# Side-chain swaps in an antibody Fv modelled against a Bacillota DNA-binding protein

Target, a DNA-binding protein from Bacillota: MDKRTVFPKGLAQPALRALEGAGLRSLEDLKGISEKDLMALHGIGKRAIETLKAAMEEKGLSFKADS

Starting Fv, with heavy (HC) and light (LC) chains each numbered sequentially: VH: QVQLQQSGAELMKPGASVKISCKATGYSFKFSVFEWVKQRPGHGLEWIGEIVPLIGKTNYNEKFKGKATFTADTSSNTAYMQLSSLTSEDSAVYYCARLFYRGDKLKTYWGQGTSVTVSS VL: DIKMTQSPSSMYASLGERVTITCKASQDISNRLSWFQQKPGKSPKTLIYRSDNLADGVPSRFSGSGSGQDYSLTISSLEYEDMGIYYCLQDHKYPFTFGSGTKLEIK

Backbone model:
Amino acid sequence: MDKRTVFPKGLAQPALRALEGAGLRSLEDLKGISEKDLMALHGIGKRAIETLKAAMEEKGLSFKADS
Amino acid sequence: QVQLQQSGAELMKPGASVKISCKATGYSFKFSVFEWVKQRPGHGLEWIGEIVPLIGKTNYNEKFKGKATFTADTSSNTAYMQLSSLTSEDSAVYYCARLFYRGDKLKTYWGQGTSVTVSS
Amino acid sequence: DIKMTQSPSSMYASLGERVTITCKASQDISNRLSWFQQKPGKSPKTLIYRSDNLADGVPSRFSGSGSGQDYSLTISSLEYEDMGIYYCLQDHKYPFTFGSGTKLEIK
Repeated sequence: MDKRTVFPKGLAQPALRALEGAGLRSLEDLKGISEKDLMALHGIGKRAIETLKAAMEEKGLSFKADS
Repeated sequence: QVQLQQSGAELMKPGASVKISCKATGYSFKFSVFEWVKQRPGHGLEWIGEIVPLIGKTNYNEKFKGKATFTADTSSNTAYMQLSSLTSEDSAVYYCARLFYRGDKLKTYWGQGTSVTVSS
Repeated sequence: DIKMTQSPSSMYASLGERVTITCKASQDISNRLSWFQQKPGKSPKTLIYRSDNLADGVPSRFSGSGSGQDYSLTISSLEYEDMGIYYCLQDHKYPFTFGSGTKLEIK
């Protein structure tokens, strides 16, 4: 299954590389990370977070609660 | 500087367990993926599995389920692999590897390897 | 499991020659292929990732190409330090799988 079909098309290449480098391969994996930790990844910015939040909400998923 | 230092060689008896450590220095430990690889003479390289410390996810090659167990300790920046119920087939050099992106480049680092010898 | 068929298993080549090593995957791996070099008694060294990206510190005489199921590693002009065993690895689908290796020797 193509990794790109799992993440939304609106993500820039730096964001995709950051997710891949952290071993995050699907929206399901994002249930295990908080927004704070996700923002801490090099290549993840506000726009990427907004795009991922929208994709997560569409599938009924949410990020981990902030610690 | 990013480095991986593995624990030293182990001489083990059949049926025992061994725990190999892979200590990372440098950038953030929890945002890296750690791969484990087995190399027996004449058998090439074999992927055992990986651990994603950030979310606590492990992925095992089915061939090694029940044999290998991965853990990670963020406070010590150390990834571990335990091998249980050792047999002569487990005699090999075991590598850990760490992958992450810095900018647009993939950085990969390999540990120096840990030799495990299982003798009767 | 995706089988990686690597060719040749061993080869001899002369200094300055162009060397090509191939890997064929049993199914499409969408350029999720890496090449490694391993010298005796040493850890593997990453040469190429994602089919055609040169890793930091790797000489420009190394290059990767291919797509789908068919991938190649090329050394444009063989140097003595290039002797060793070369492996490909796919990371498209679990479990990740290596090719069986190519031993490269200078004649």

All structures, and every judgment of whether a swap raised, lowered or preserved binding, were computed rather than measured.

## Trial 1: leucine in place of HC Arg102

With leucine in place of HC Arg102 in CDR-H3, predicted binding was essentially unchanged. The arginine had no stable target contact, and the leucine only grazed target His42. LC Tyr94 lost its hydrogen bond to target Arg25. The starting sequence remained the working design.

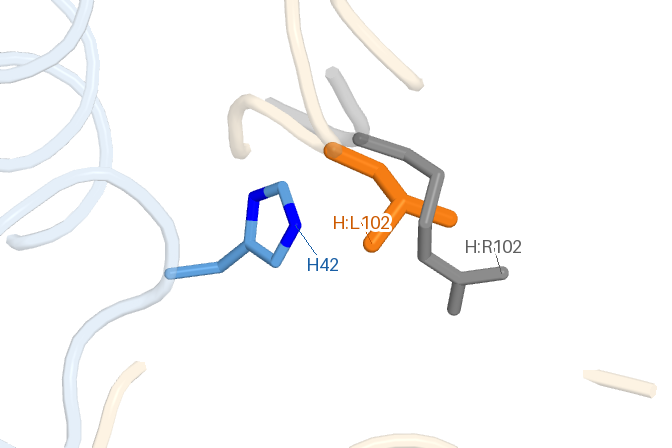
Leucine in place of HC Arg102 near target His42, with the old side chain gray, the new one orange and target residues blue. Here and below, any dashes link polar atoms that lie close in one sampled model; the text goes by what most predictions agree on, which may be fewer bonds.

## Trial 2: methionine in place of HC Lys30, glutamate in place of HC Asp104

For methionine at HC 30 with glutamate at HC 104, the computed verdict was neutral. The CDR-H1 salt bridge from Lys30 to target Asp37 disappeared, as did LC Tyr94 packing on target Arg25. In CDR-H3, the longer glutamate packed against target Arg17, which aspartate had only brushed. Gains and losses may have cancelled, and neither swap was kept.

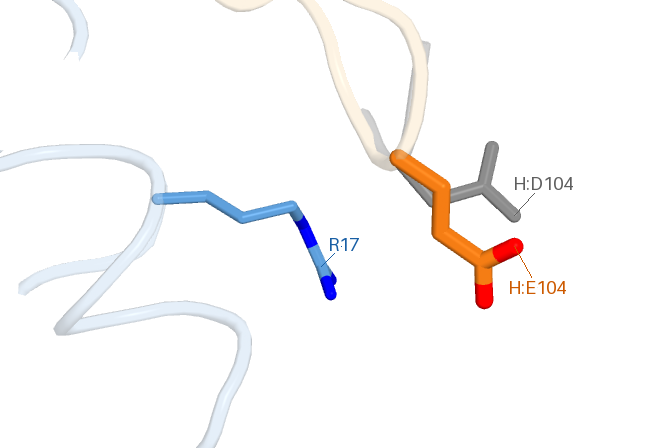
Glutamate in place of HC Asp104, with target Arg17.

## Trial 3: tyrosine in place of HC Leu54, threonine in place of HC Tyr101

Tyrosine at HC 54 with threonine at HC 101 appeared to help predicted binding. In CDR-H2, Leu54 had packed on target Ile33. Tyrosine kept that contact and also reached target Ala22, packing against it and hydrogen-bonding to its backbone. In CDR-H3, the smaller threonine gave up the packing of Tyr101 on target Arg17 and Gly21.

New hydrogen bonds joined HC Lys57 to the target Gly23 backbone and LC Arg50 to target Gln13, while that from LC Tyr94 to target Arg25 was lost. Both swaps entered the working design, although their contributions could not be separated.

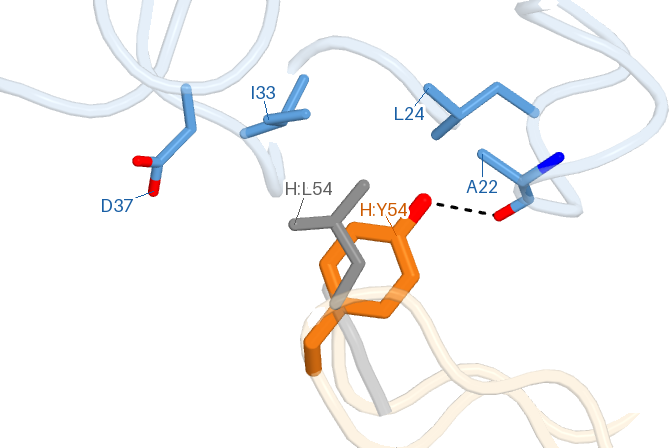
Tyrosine in place of HC Leu54, with target Ala22, Leu24, Ile33 and Asp37.

## Trial 4: tyrosine in place of LC Arg32, arginine in place of LC His92

Predicted affinity following tyrosine at LC 32 and arginine at LC 92 was lower. In CDR-L1, tyrosine retained packing on target Glu20 and removed a positive charge near target Arg25, but reduced the Glu20 salt bridge to a hydrogen bond. In CDR-L3, arginine lost the histidine's faint contact with target Arg4. The missing salt bridge was a plausible cause, though the pairing left this uncertain. Both swaps were dropped.

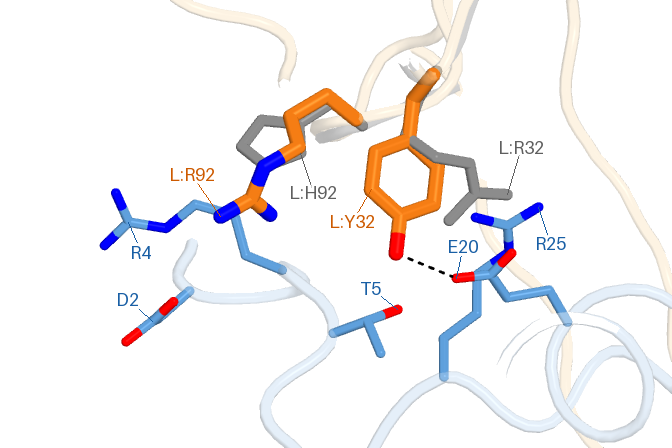
Tyrosine in place of LC Arg32 and arginine in place of LC His92, with target residues including Arg4, Glu20 and Arg25.

## Trial 5: phenylalanine in place of HC Tyr54

In our computational screen, phenylalanine at HC 54 was predicted to weaken binding greatly. Lacking the hydroxyl, the ring lost both contacts with target Ala22 and packed on target Leu24, Ile33 and Asp37. HC Lys30 and Phe31 both lost their hold on Asp37, suggesting that the repositioned ring disturbed neighboring CDR-H1. Tyrosine was retained.

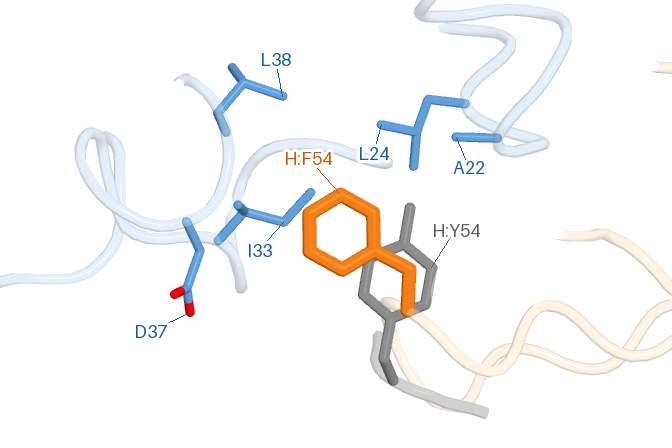
Phenylalanine in place of HC Tyr54, with target Ala22, Leu24, Ile33, Asp37 and Leu38.

## Trial 6: proline in place of HC Tyr54

With proline at HC 54, predicted binding was severely compromised. The complex could not be modelled reliably, so no contacts could be assigned in place of those with target Ala22 and Ile33. Proline restricts the backbone and lacks an amide hydrogen, and may have distorted CDR-H2. It was not adopted.

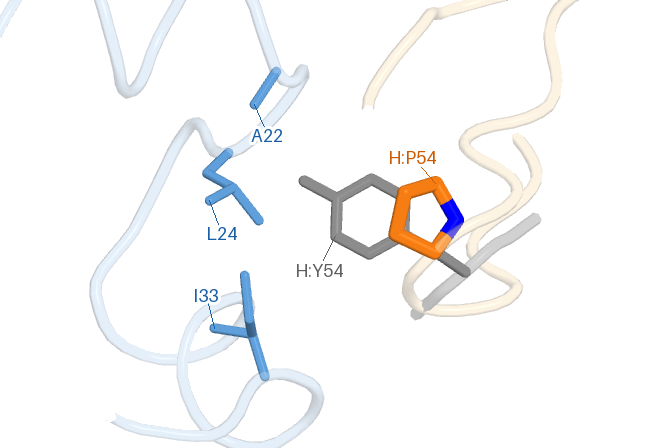
Proline in place of HC Tyr54, with target Ala22, Leu24 and Ile33.

## Trial 7: arginine in place of LC His92

For arginine alone at LC 92, the computed verdict was neutral. Like histidine, it made only marginal contact with target Arg4, and it was not kept. This pointed to the replacement of LC Arg32 as the likelier cause of the decline in trial 4.

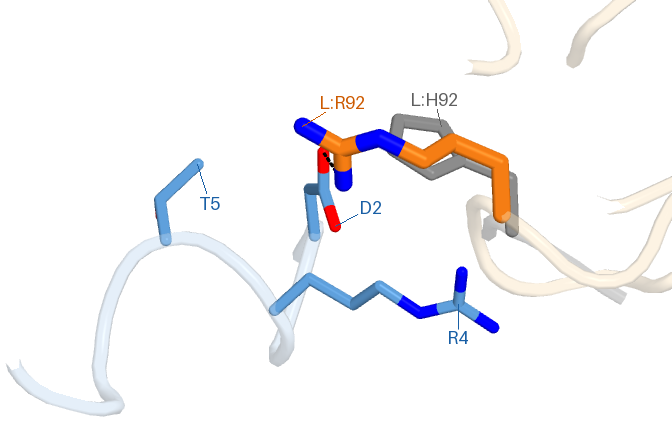
Arginine in place of LC His92, with target Asp2, Arg4 and Thr5.

## Trial 8: aspartate in place of LC Tyr94

Aspartate at LC 94 in CDR-L3 appeared to hurt predicted binding. Tyrosine had packed on target Arg25, whereas the short carboxylate only skimmed it and target Arg4. HC Glu50 gained a salt bridge to Arg25, but hydrogen bonds from HC Lys57, LC Arg50 and LC Asp91 to the target were lost. A ring seemed to suit this position better than a complementary charge, and tyrosine stayed.

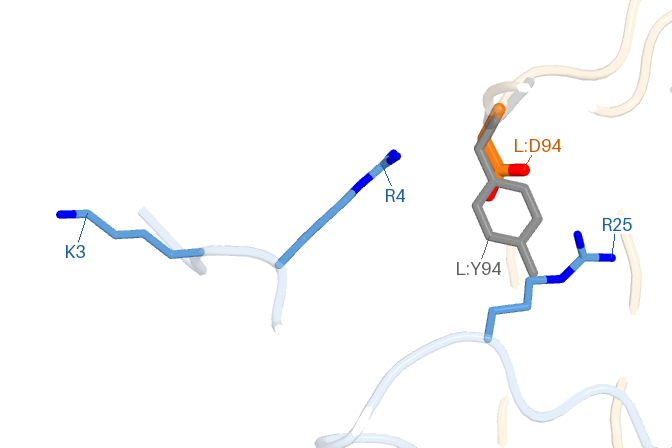
Aspartate in place of LC Tyr94, with target Lys3, Arg4 and Arg25.

## Trial 9: aspartate in place of HC Gly56

Predicted affinity following aspartate at HC 56 was higher. Neither residue at this CDR-H2 position made lasting contact with the target. The only interface change was that LC Arg50 no longer lay close to the like charge of target Arg17, so the contacts offered little explanation. Asp56 joined the working design.

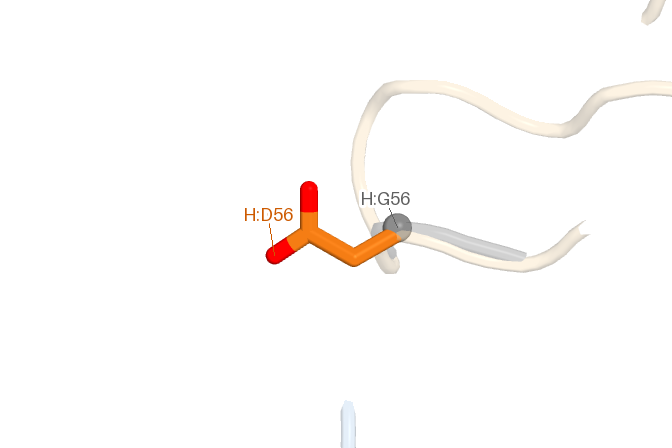
Aspartate in place of HC Gly56, with no target residue near enough to be drawn.

## Trial 10: tyrosine in place of LC Phe96

In our screen, tyrosine at LC 96 in CDR-L3 was predicted to weaken binding. It kept the phenylalanine's packing on target Arg25 and added a hydrogen bond to it, but LC Tyr94 ceased to pack there. The hydroxyl may have disturbed the fit around the arginine more than its bond repaid. Phenylalanine was retained.

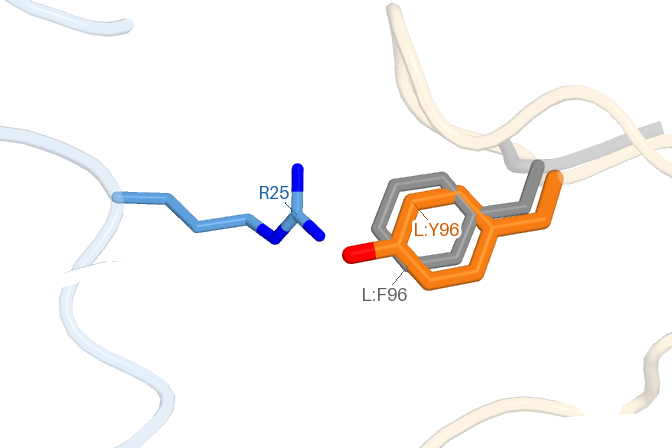
Tyrosine in place of LC Phe96, with target Arg25.

## Trial 11: leucine in place of HC Tyr54

With leucine restored at HC 54, predicted binding was about the same. Leucine packed on target Ile33 but lost both contacts with target Ala22, and HC Ile55 replaced HC Phe31 against Ile33.

The tyrosine's hydrogen bond was therefore dispensable here, and its loss alone was unlikely to explain trial 5. Unlike phenylalanine, leucine left the CDR-H1 contacts with target Asp37 intact. The result also cautioned against crediting tyrosine alone for trial 3. Tyr54 stayed in the working design.

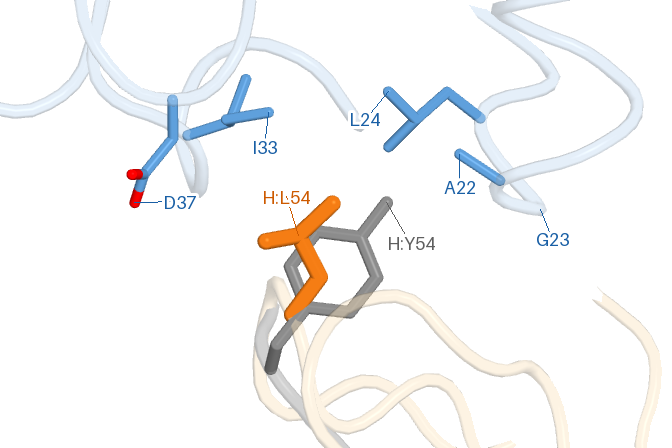
Leucine in place of HC Tyr54, with target Ala22, Gly23, Leu24, Ile33 and Asp37.

## Trial 12: leucine in place of HC Arg102

For leucine at HC 102 in the updated working design, the computed verdict was favorable. Arg102 now packed on target Arg17, Ala18 and Gly21. Leucine kept the latter two and added target Ala22 and Leu41, a nonpolar patch suited to an aliphatic side chain. The swap was kept, although LC Arg50 again approached target Arg17.

The same swap had been neutral in trial 1. The intervening swaps, perhaps especially removal of the bulky HC Tyr101, had apparently brought this position within reach of the patch.

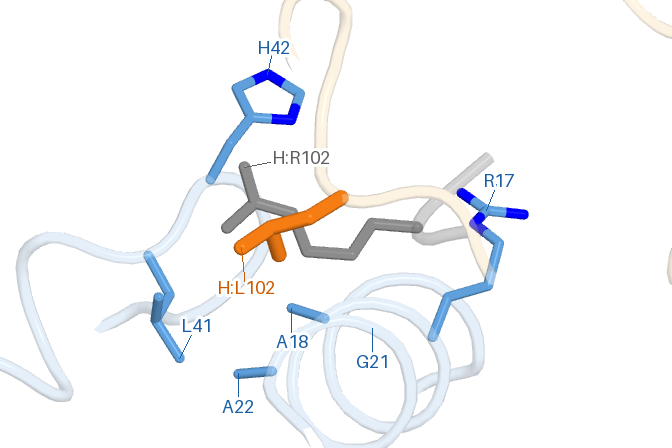
Leucine in place of HC Arg102, with target Arg17, Ala18, Gly21, Ala22, Leu41 and His42.

## Trial 13: methionine in place of LC Asp91, phenylalanine in place of LC Tyr94

Methionine at LC 91 with phenylalanine at LC 94 appeared neutral for predicted binding. In CDR-L3, methionine gave up the aspartate's salt bridge, packing and backbone hydrogen bond with target Arg25, but removed a negative charge near target Glu20. Phenylalanine packed on Arg25 as tyrosine had. HC Glu35 and Glu50 formed salt bridges to Arg25, possibly compensating. Neither swap was carried forward.

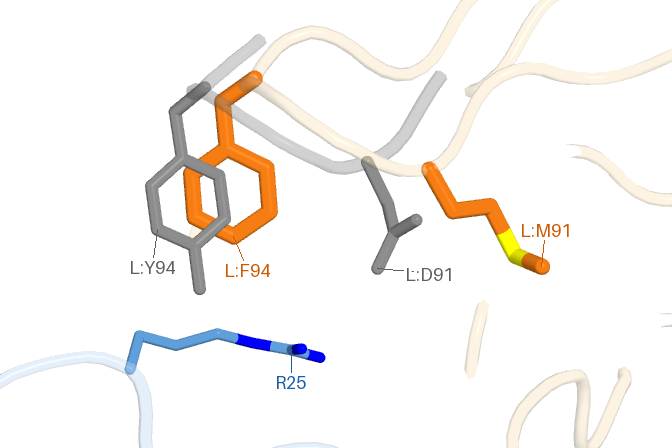
Methionine in place of LC Asp91 and phenylalanine in place of LC Tyr94, with target Arg25.

## Trial 14: serine in place of LC Lys93

Predicted affinity following serine at LC 93 was essentially unchanged. Neither residue engaged the target from this CDR-L3 position. LC Arg50 moved away from target Arg17 without evident benefit, which argued against that separation explaining trial 9. Lysine was retained.

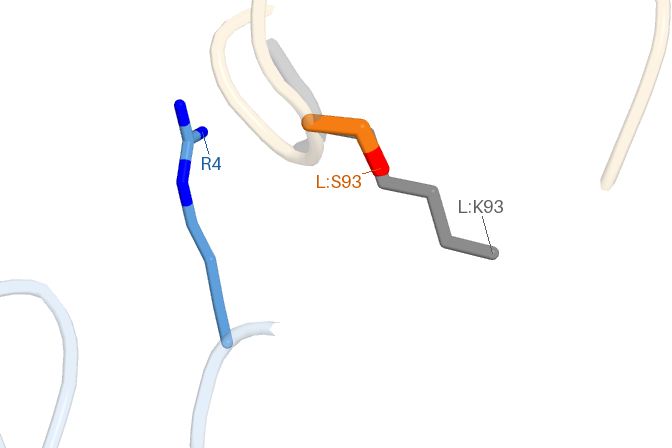
Serine in place of LC Lys93, with target Arg4.

## Trial 15: asparagine in place of HC Asp104, methionine in place of LC Asp91

In our screen, asparagine at HC 104 with methionine at LC 91 was predicted to leave binding about the same. Position 104 had no persistent target contact before or after. Methionine lost the salt bridge and packing on target Arg25 but kept the backbone hydrogen bond, and LC His92 added another. Removing the charge near target Glu20 may have offset the loss. Neither swap was kept.

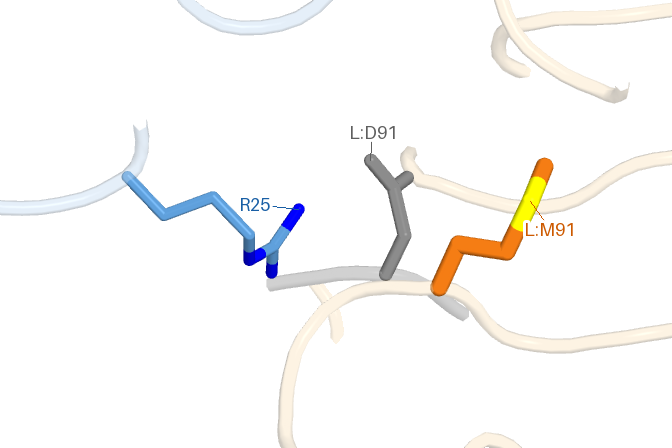
Methionine in place of LC Asp91, with target Arg25.

## Trial 16: asparagine in place of HC Asp104

With asparagine alone at HC 104, predicted binding was again unaffected, and the swap was not adopted. Neither side chain held a target contact. This suggested that methionine at LC 91 had also been roughly neutral in trial 15.

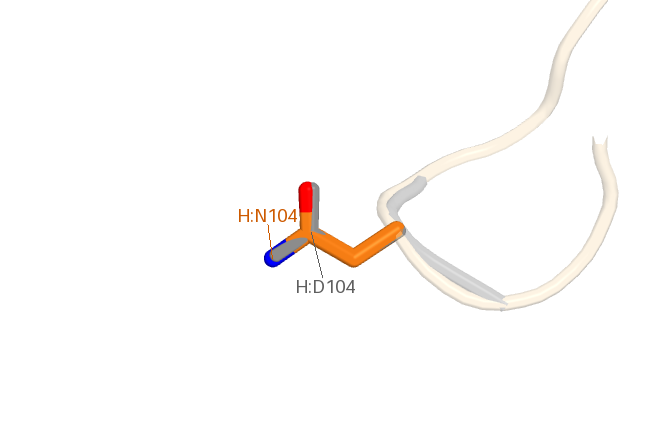
Asparagine in place of HC Asp104, with no target residue close enough to be drawn.

## The final design and what the predictions favored

The best design carried HC Tyr54, Asp56, Thr101 and Leu102, with an unaltered LC. Its interface was modelled with confidence, and its predicted binding was far better than that of the starting Fv.

Final sequence: VH: QVQLQQSGAELMKPGASVKISCKATGYSFKFSVFEWVKQRPGHGLEWIGEIVPYIDKTNYNEKFKGKATFTADTSSNTAYMQLSSLTSEDSAVYYCARLFTLGDKLKTYWGQGTSVTVSS VL: DIKMTQSPSSMYASLGERVTITCKASQDISNRLSWFQQKPGKSPKTLIYRSDNLADGVPSRFSGSGSGQDYSLTISSLEYEDMGIYYCLQDHKYPFTFGSGTKLEIK

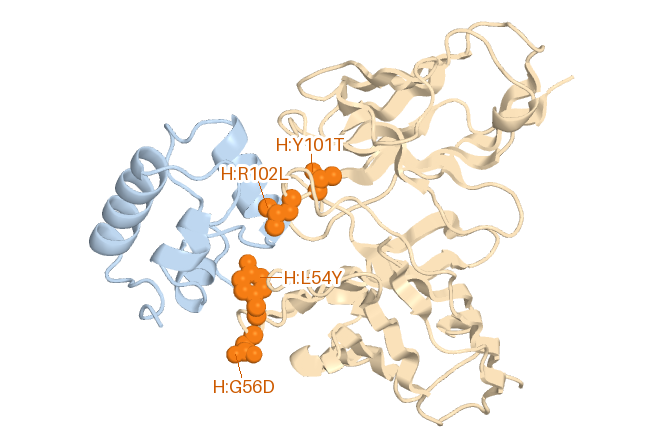
The final complex, with the target pale blue, the binder pale orange and side chains that differ from the start as orange spheres.

The predictions favored nonpolar HC side chains over target Ala18, Gly21 to Leu24, Ile33 and Leu41, supplied by Phe31, Val33, Val52, Ile55 and Leu102. Leucine at HC 102 helped only in the design already carrying Tyr54, Asp56 and Thr101. HC 54 accepted tyrosine or leucine, and aspartate was favored over glycine at HC 56 for reasons that remained unclear.

Basic residues met the target's acidic ones: LC Arg32 and Arg50 at Glu20, HC Lys57 at Asp29 and HC Lys30 at Asp37. Of these, only Arg32 had trial support for its importance, and that was indirect. Target Arg25 was best served by aromatic rings at LC 94 and 96, while LC 91 tolerated aspartate or methionine. LC 92, LC 93 and HC 104 were indifferent to the swaps tried.

The predictions argued most strongly against phenylalanine or proline at HC 54. They also disfavored aspartate at LC 94, tyrosine at LC 96 and, probably, tyrosine at LC 32.